Q: The target is regulator of ribonuclease activity B from Humibacillus xanthopallidus: MDAEHLLVFPDREAAELVAEQLEAAGLEGVRVVREALAGEDDSEAHEWAVHVRTPDEPAYAVEFLAIAERHDGWYDPHPHG

The starting binder is this nanobody: QVQLQESGGGLVQAGGSLRLSCAASGGTSSIFAMAWFRQAPGKAREFAAGIDWSDGSTDYEDSVKGRFTISRDNAKNTMYLQMNSLKPEDTAVYYCAANVFSLEFMMSNPNIKGYWGKGTQVTVSS

Here is the predicted structure of the unmutated complex.
């Protein structure tokens, strides 16, 4: 019934802002996780993932893609696959 | 935090005009749509007019089409509602709303939360 979504951002401020906005919109399961980039040993670069859970409705994927792109991020509709 | 501040409400005679303003401040870069909702005494809150912040497209509830015009000033993060040919039926508290979701999504999901102003009273006397 529920779907999990992952929005990934290049900086912490964007991720925290989006997470706050999703919580304000009443969405559940919102959390921000710092992720090291592949091959991160030589880089200080990290990605910032926002997790959120919704009812399984296609309109959310459209919305999350738009939100992620607005902040120079990307959206994963199937984060476990 | 996004904060919304409405202004421009008041008492006006039927057939008159008012212009409402809603200034948005805080983390407004995440706002995708803004809208006006209104709530008359004893009634549910209902959509009146909205604007997609990214491309400026607009939508209106049928009873206000042709009389109300929504617009924006991107530099000031302010939405306006020009209300002409006002009727006693337009009497309500008008609320500014903003959301990270698109206008289309807000209209299809009226119970979705988001940011809301405190409202401004519009009273139209006959």

A: The structures and binding outcomes here are all computed, not measured.

Q: The first candidate is I112W+Y115L, in the binder's CDR3 loop. Ile112 grazes target Ala25, while Tyr115 hydrogen-bonds to target Gln21 and rests against it and Ala24. Does this reduce binding?

A: Yes, predicted binding drops sharply, and no reliable complex emerges. Leucine cannot make tyrosine's hydrogen bond and tryptophan adds bulk, so either could be responsible. The starting design remains the parent sequence.

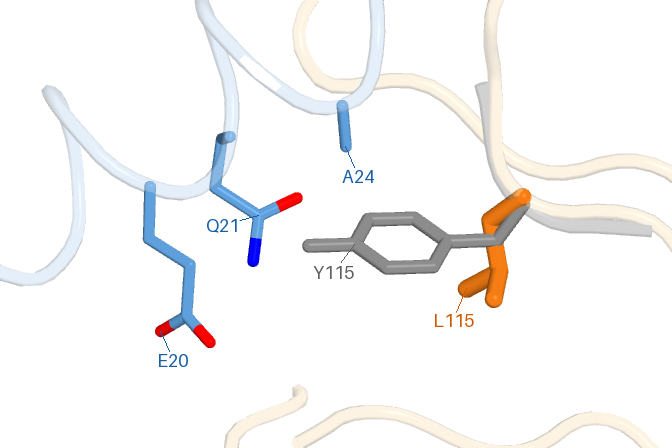
Y115L overlaid on the parent's pose near target Glu20, Gln21 and Ala24, with the old side chain gray, the new one orange and target residues blue. These views use one predicted model apiece and draw its polar contacts as dashes; a bond that most other predictions lack is treated as absent in the text.

Q: In CDR3, Phe101 nestles among target Ala25, Leu27, Glu63, Phe64 and Ile67, and Lys113 lies against target Ala25 and Gly26. Before I order F101Y+K113R, does it hurt binding?

A: Yes, modelled binding suffers badly, with no dependable placement. Tyrosine may push a hydroxyl into a mostly greasy pocket, though the arginine could also contribute.

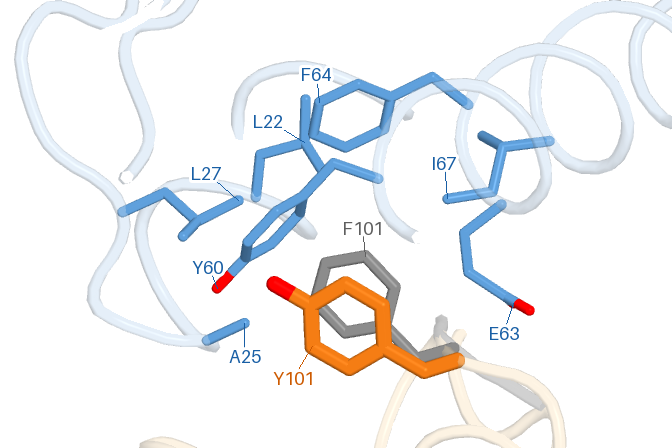
F101Y among target Leu22, Ala25, Leu27, Glu63, Phe64 and Ile67.

Q: F32A+Y115H changes CDR1's Phe32, which leans on target Arg70, and the binder's Tyr115, beside target Gln21 and Ala24. Keep, cut, or indifferent?

A: Keep; predicted binding improves, making this the parent sequence. His115 retains the hydrogen bond and packing with Gln21 but leaves Ala24. Ala32 only brushes Arg70, and binder Ser30 loses its hydrogen bond to Gln21. Both large rings appear dispensable, but these contacts don't explain the gain.

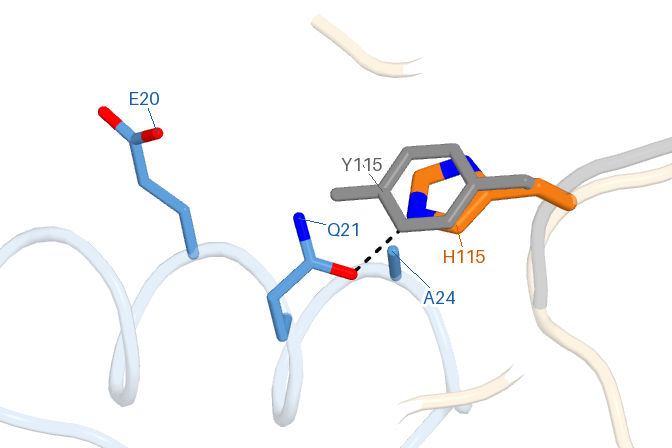
Y115H beside target Glu20, Gln21 and Ala24.

Q: In CDR1, Gly27 skims target Leu17 and Gln21, and Ser30 sits against both. What is the expected effect of G27T+S30R?

A: It is expected to diminish binding greatly, leaving the pose uncertain. Arginine may be too long for this spot, or the loop may need glycine's flexibility.

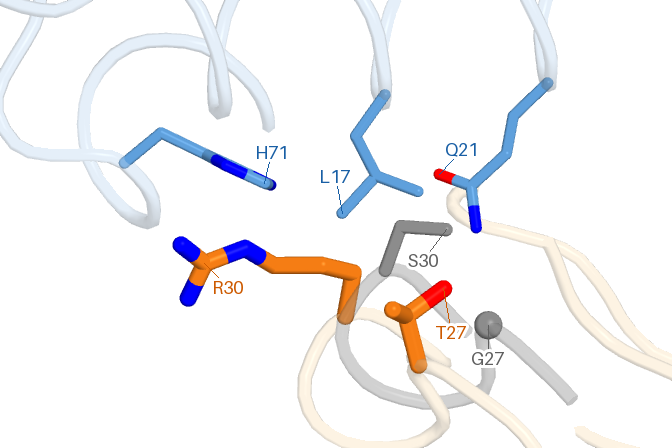
G27T+S30R near target Leu17, Gln21 and His71.

Q: Binder Phe101 now contacts target Leu22, Ala25, Leu27, Tyr60, Glu63, Phe64 and Ile67, while binder Phe105 covers target Ala59, Tyr60 and Glu63. Does F101N+F105Q reduce binding?

A: Yes, severely in the prediction, which finds no convincing complex. Polar amides are probably poor substitutes for two rings covering a largely hydrophobic surface.

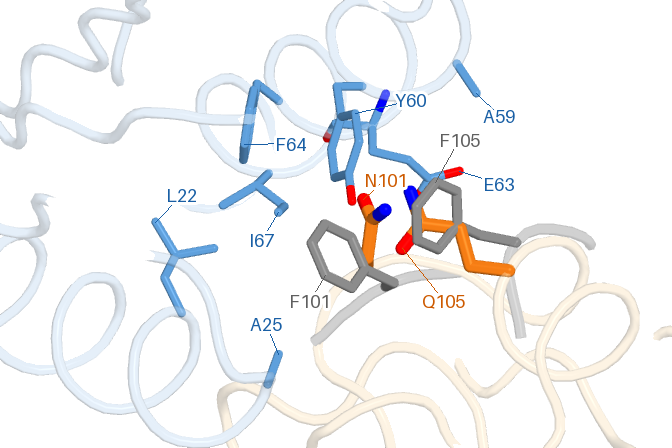
F101N+F105Q overlaid on the parent's pose near target Leu22, Tyr60, Glu63, Phe64 and Ile67.

Q: CDR3's Val100 touches target Gln21 and Ile67, and binder His115 hydrogen-bonds to Gln21. Before V100R+H115Y goes on the order sheet, does it hurt?

A: Yes, predicted binding suffers heavily, with no settled pose. Tyr115 is accommodated in the starting design, so suspicion falls on the long, charged arginine replacing a compact, nonpolar valine.

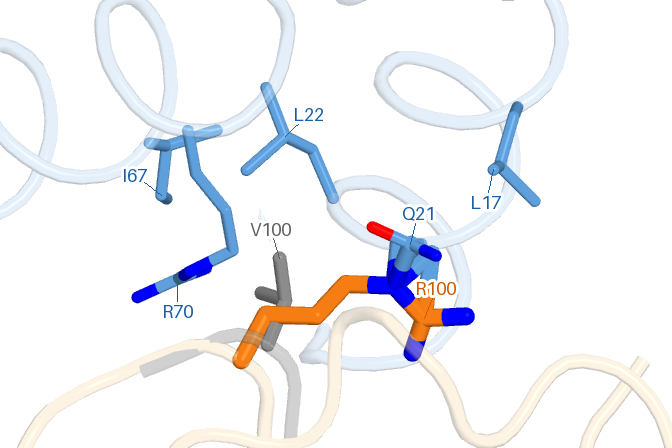
V100R near target Leu17, Gln21, Leu22, Ile67 and Arg70.

Q: Binder Ser30 rests on target Leu17 and Gln21, and CDR3's Gly114 shares a backbone hydrogen bond with target Ala24. What is your call on S30G+G114I?

A: Keep; computed binding improves, and this becomes the parent sequence. Gly30's backbone bonds to target Arg70, while Ile114 has no lasting contact. The backbones of binder Gly27 and Ser29 gain bonds to Gln21, and binder Asn109 bonds to target Tyr60. Meanwhile, binder His115 leaves Gln21 and binder Val100 leaves target Ile67. Glycine may let CDR1 settle differently, but neither mutation can take sole credit.

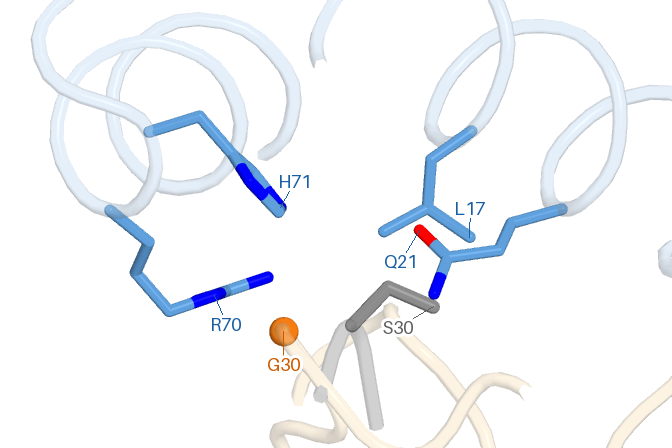
S30G near target Leu17, Gln21, Arg70 and His71.

Q: G30T+N111E replaces that glycine, bonded to target Arg70, and CDR3's Asn111, which grazes target Ala25, Gly26, Pro55 and Tyr60. What should I expect?

A: It is expected to enhance binding, and becomes the parent sequence. Thr30 fits against target Leu17, Val18 and Gln21, while Glu111 only skims Ala25 and Tyr60. Binder Val100 regains target Ile67, and binder Lys113 meets target Gly26. Backbone bonds disappear from binder Gly27 and Ser29 to Gln21, and from Val100 to Arg70. Threonine's methyl group plausibly suits this nonpolar patch of helix, although the glutamate may contribute.

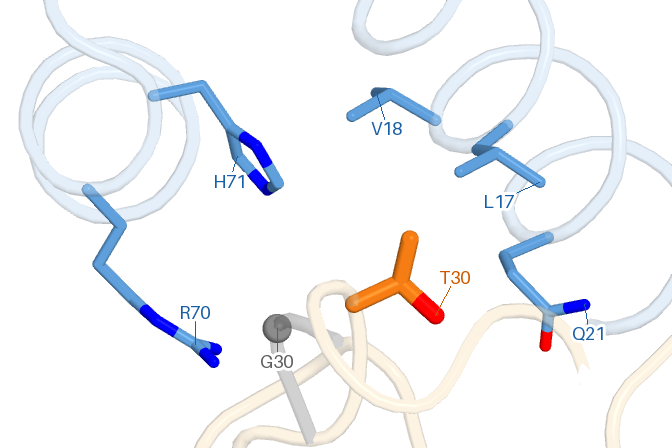
G30T near target Leu17, Val18, Gln21, Arg70 and His71.

Q: Binder Thr30 now lies on target Leu17, Val18 and Gln21, and CDR3's Asn109 has no consistent partner. Does T30R+N109V reduce binding?

A: Yes, predicted binding falls steeply, with no trustworthy arrangement. Arginine may crowd the helix where threonine fits, though valine could also disturb CDR3.

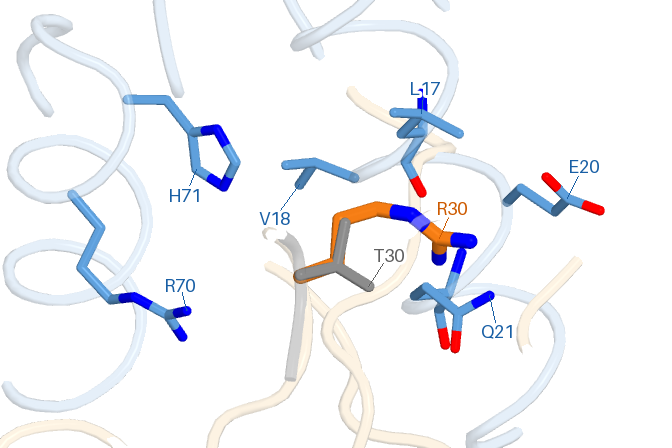
T30R overlaid on the parent's pose near target Leu17, Val18, Gln21 and Arg70.

Q: CDR2's Asp52 makes no stable target contact, and binder Val100 touches target Gln21 and Ile67. Before I order D52R+V100I, does it hurt?

A: No, it is predicted to be essentially neutral, so the parent sequence stays. Ile100 keeps those contacts and adds target Val18 and Leu22, binder Phe101 picks up target Ala25, and Arg52 remains unengaged. There seems to be room for a slightly larger hydrophobic side chain, without a clear benefit.

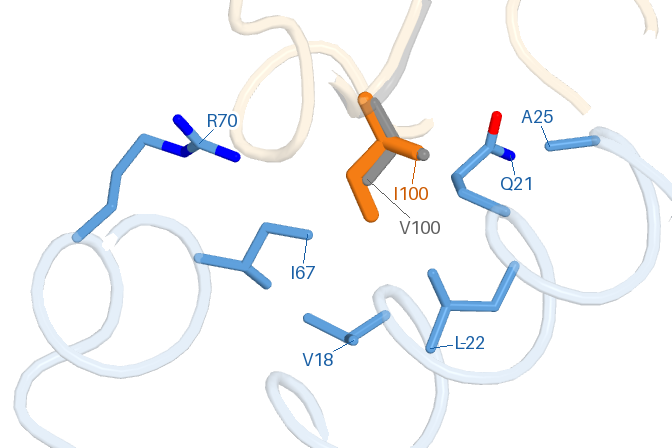
V100I among target Val18, Gln21, Leu22 and Ile67.

Q: V100P+F101Y changes binder Val100, against target Gln21 and Ile67, and binder Phe101, among target Leu22, Leu27, Glu63, Phe64 and Ile67. Keep, cut, or indifferent?

A: Cut; modelled binding is far worse, and the pose is unresolved. Proline constrains the backbone and removes its amide hydrogen, while tyrosine adds a hydroxyl that is costly to bury. Either could unsettle this central stretch.

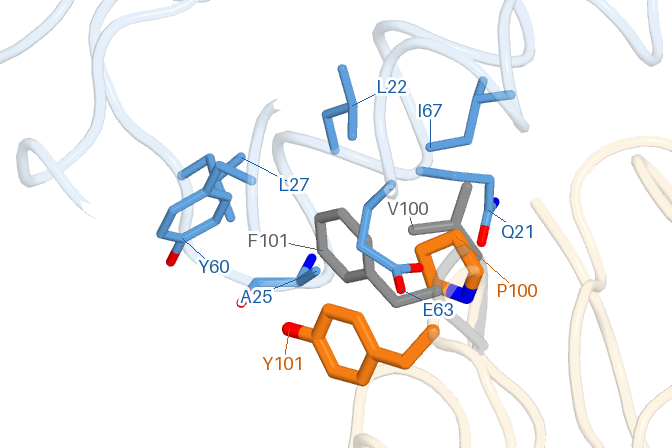
V100P+F101Y overlaid on the parent's pose near target Gln21, Leu22, Leu27, Glu63 and Ile67.

Q: Binder Ser29 makes backbone hydrogen bonds to target Arg70 and His71, and binder Ile112 leans on target Tyr60. What is the expected effect of S29Y+I112F?

A: It is expected to weaken binding greatly. No credible complex forms, so the cause is unclear, but either new ring might be too bulky.

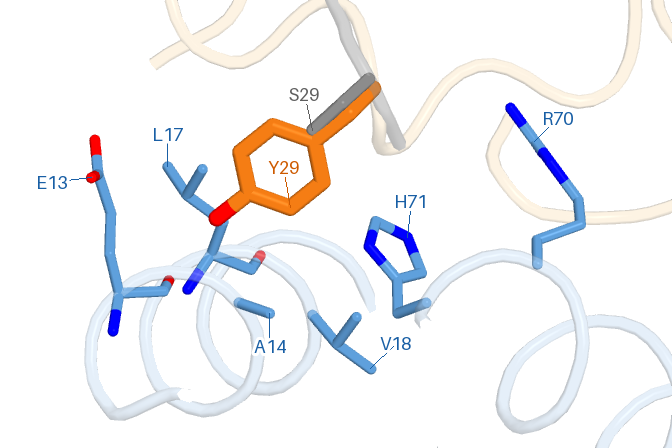
S29Y overlaid on the parent's pose near target Ala14, Leu17, Arg70 and His71.

Q: Binder Phe101 fills the site around target Leu22, Leu27, Phe64 and Ile67, and neighbouring Ser102 hydrogen-bonds to target Glu63 through both backbone and side chain. Does F101L+S102N reduce binding?

A: Yes, the predicted loss is large, with no reliable placement. Leucine may underfill the ring's space, and asparagine may not reproduce serine's short reach to the carboxylate.

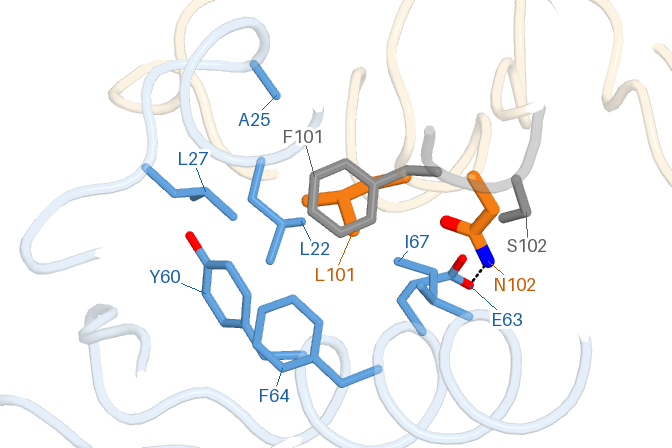
F101L+S102N near target Leu22, Leu27, Glu63, Phe64 and Ile67.

Q: In CDR1, Thr30 contacts target Leu17, Val18 and Gln21, and Ile31's backbone bonds to target Arg70. Before I order T30R+I31A, does it hurt?

A: Yes, computed binding suffers. Arg30 lies against target Leu17 and His71, giving up Val18 and Gln21, and Ala31 merely brushes Gln21. Binder Gly27 gains a backbone bond to Gln21 and binder Phe101 adds target Ala25, but these apparently don't offset losing threonine's fit and the Arg70 bond.

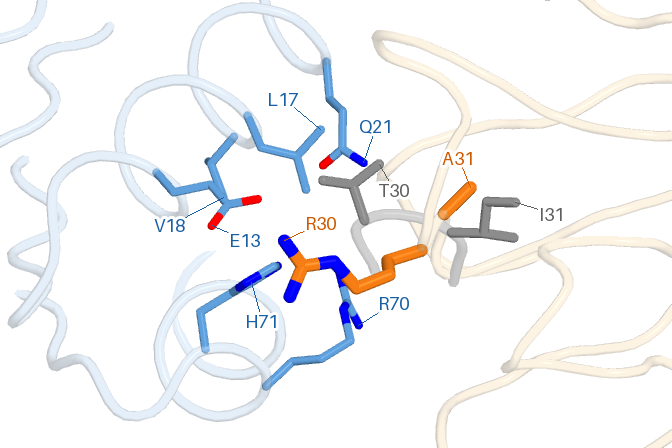
T30R+I31A near target Leu17, Val18, Gln21, Arg70 and His71.

Q: Binder Ser29 has backbone bonds to target Arg70 and His71, and binder Phe105 covers target Ala59, Tyr60 and Glu63. Your call on S29L+F105L?

A: Cut; predicted binding worsens greatly. Leu29 loses those bonds and only grazes both partners, while Leu105 keeps Tyr60 and Glu63 but misses Ala59. The pair probably loosens CDR1 and CDR3 together.

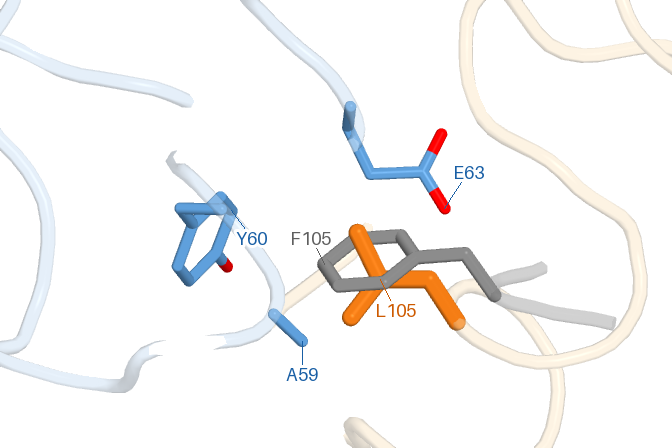
F105L beside target Ala59, Tyr60 and Glu63.

Q: Binder Val100 touches target Gln21 and Ile67. Binder Lys113 lies along target Ala25 and Gly26, with a backbone bond to Ala25. What should I expect from V100R+K113P?

A: Binding is expected to diminish sharply, with no dependable pose. Arginine again brings charge into a mostly nonpolar site, and proline may disrupt the backbone pairing.

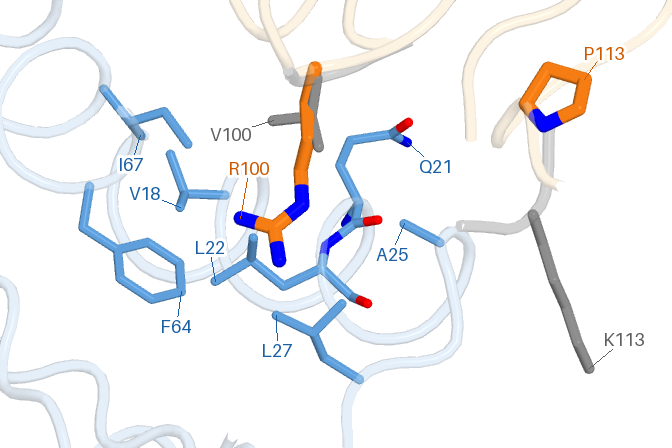
V100R+K113P overlaid on the parent's pose near target Gln21, Leu22, Ala25 and Ile67.

Q: Which design is best overall?

A: The one carrying S30T+F32A+N111E+G114I+Y115H, which has a confidently modelled interface and far better predicted binding than the start: QVQLQESGGGLVQAGGSLRLSCAASGGTSTIAAMAWFRQAPGKAREFAAGIDWSDGSTDYEDSVKGRFTISRDNAKNTMYLQMNSLKPEDTAVYYCAANVFSLEFMMSNPEIKIHWGKGTQVTVSS

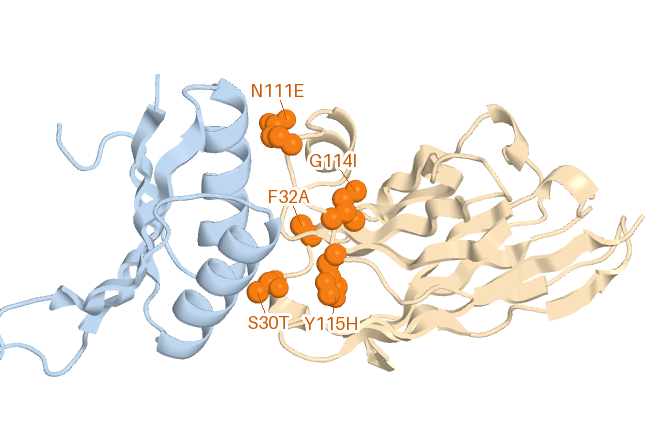
The final complex, with the target pale blue, the binder pale orange and side chains that differ from the start as orange spheres.

Q: What does this target want from a binder?

A: The predictions favor a hydrophobic CDR3 core against the target's helices: Phe101 among target Leu22, Leu27, Phe64 and Ile67, Phe105 against target Ala59 and Tyr60, and valine or isoleucine at binder position 100. Around that core, they favor a small hydrogen-bonding Ser102 facing target Glu63, Ile112 against Tyr60, and Lys113's backbone paired with target Ala25. In CDR1, they favor small residues, with Ser29 and Thr30 in the best design, and backbone bonds to target Arg70 and His71.

They disfavor arginine at binder positions 30 and 100, proline at 100 or 113, bulky residues at 29 and 112, and the replacements tried for Phe101 and Phe105. Every candidate pairs two mutations, so these single-position preferences remain inferences.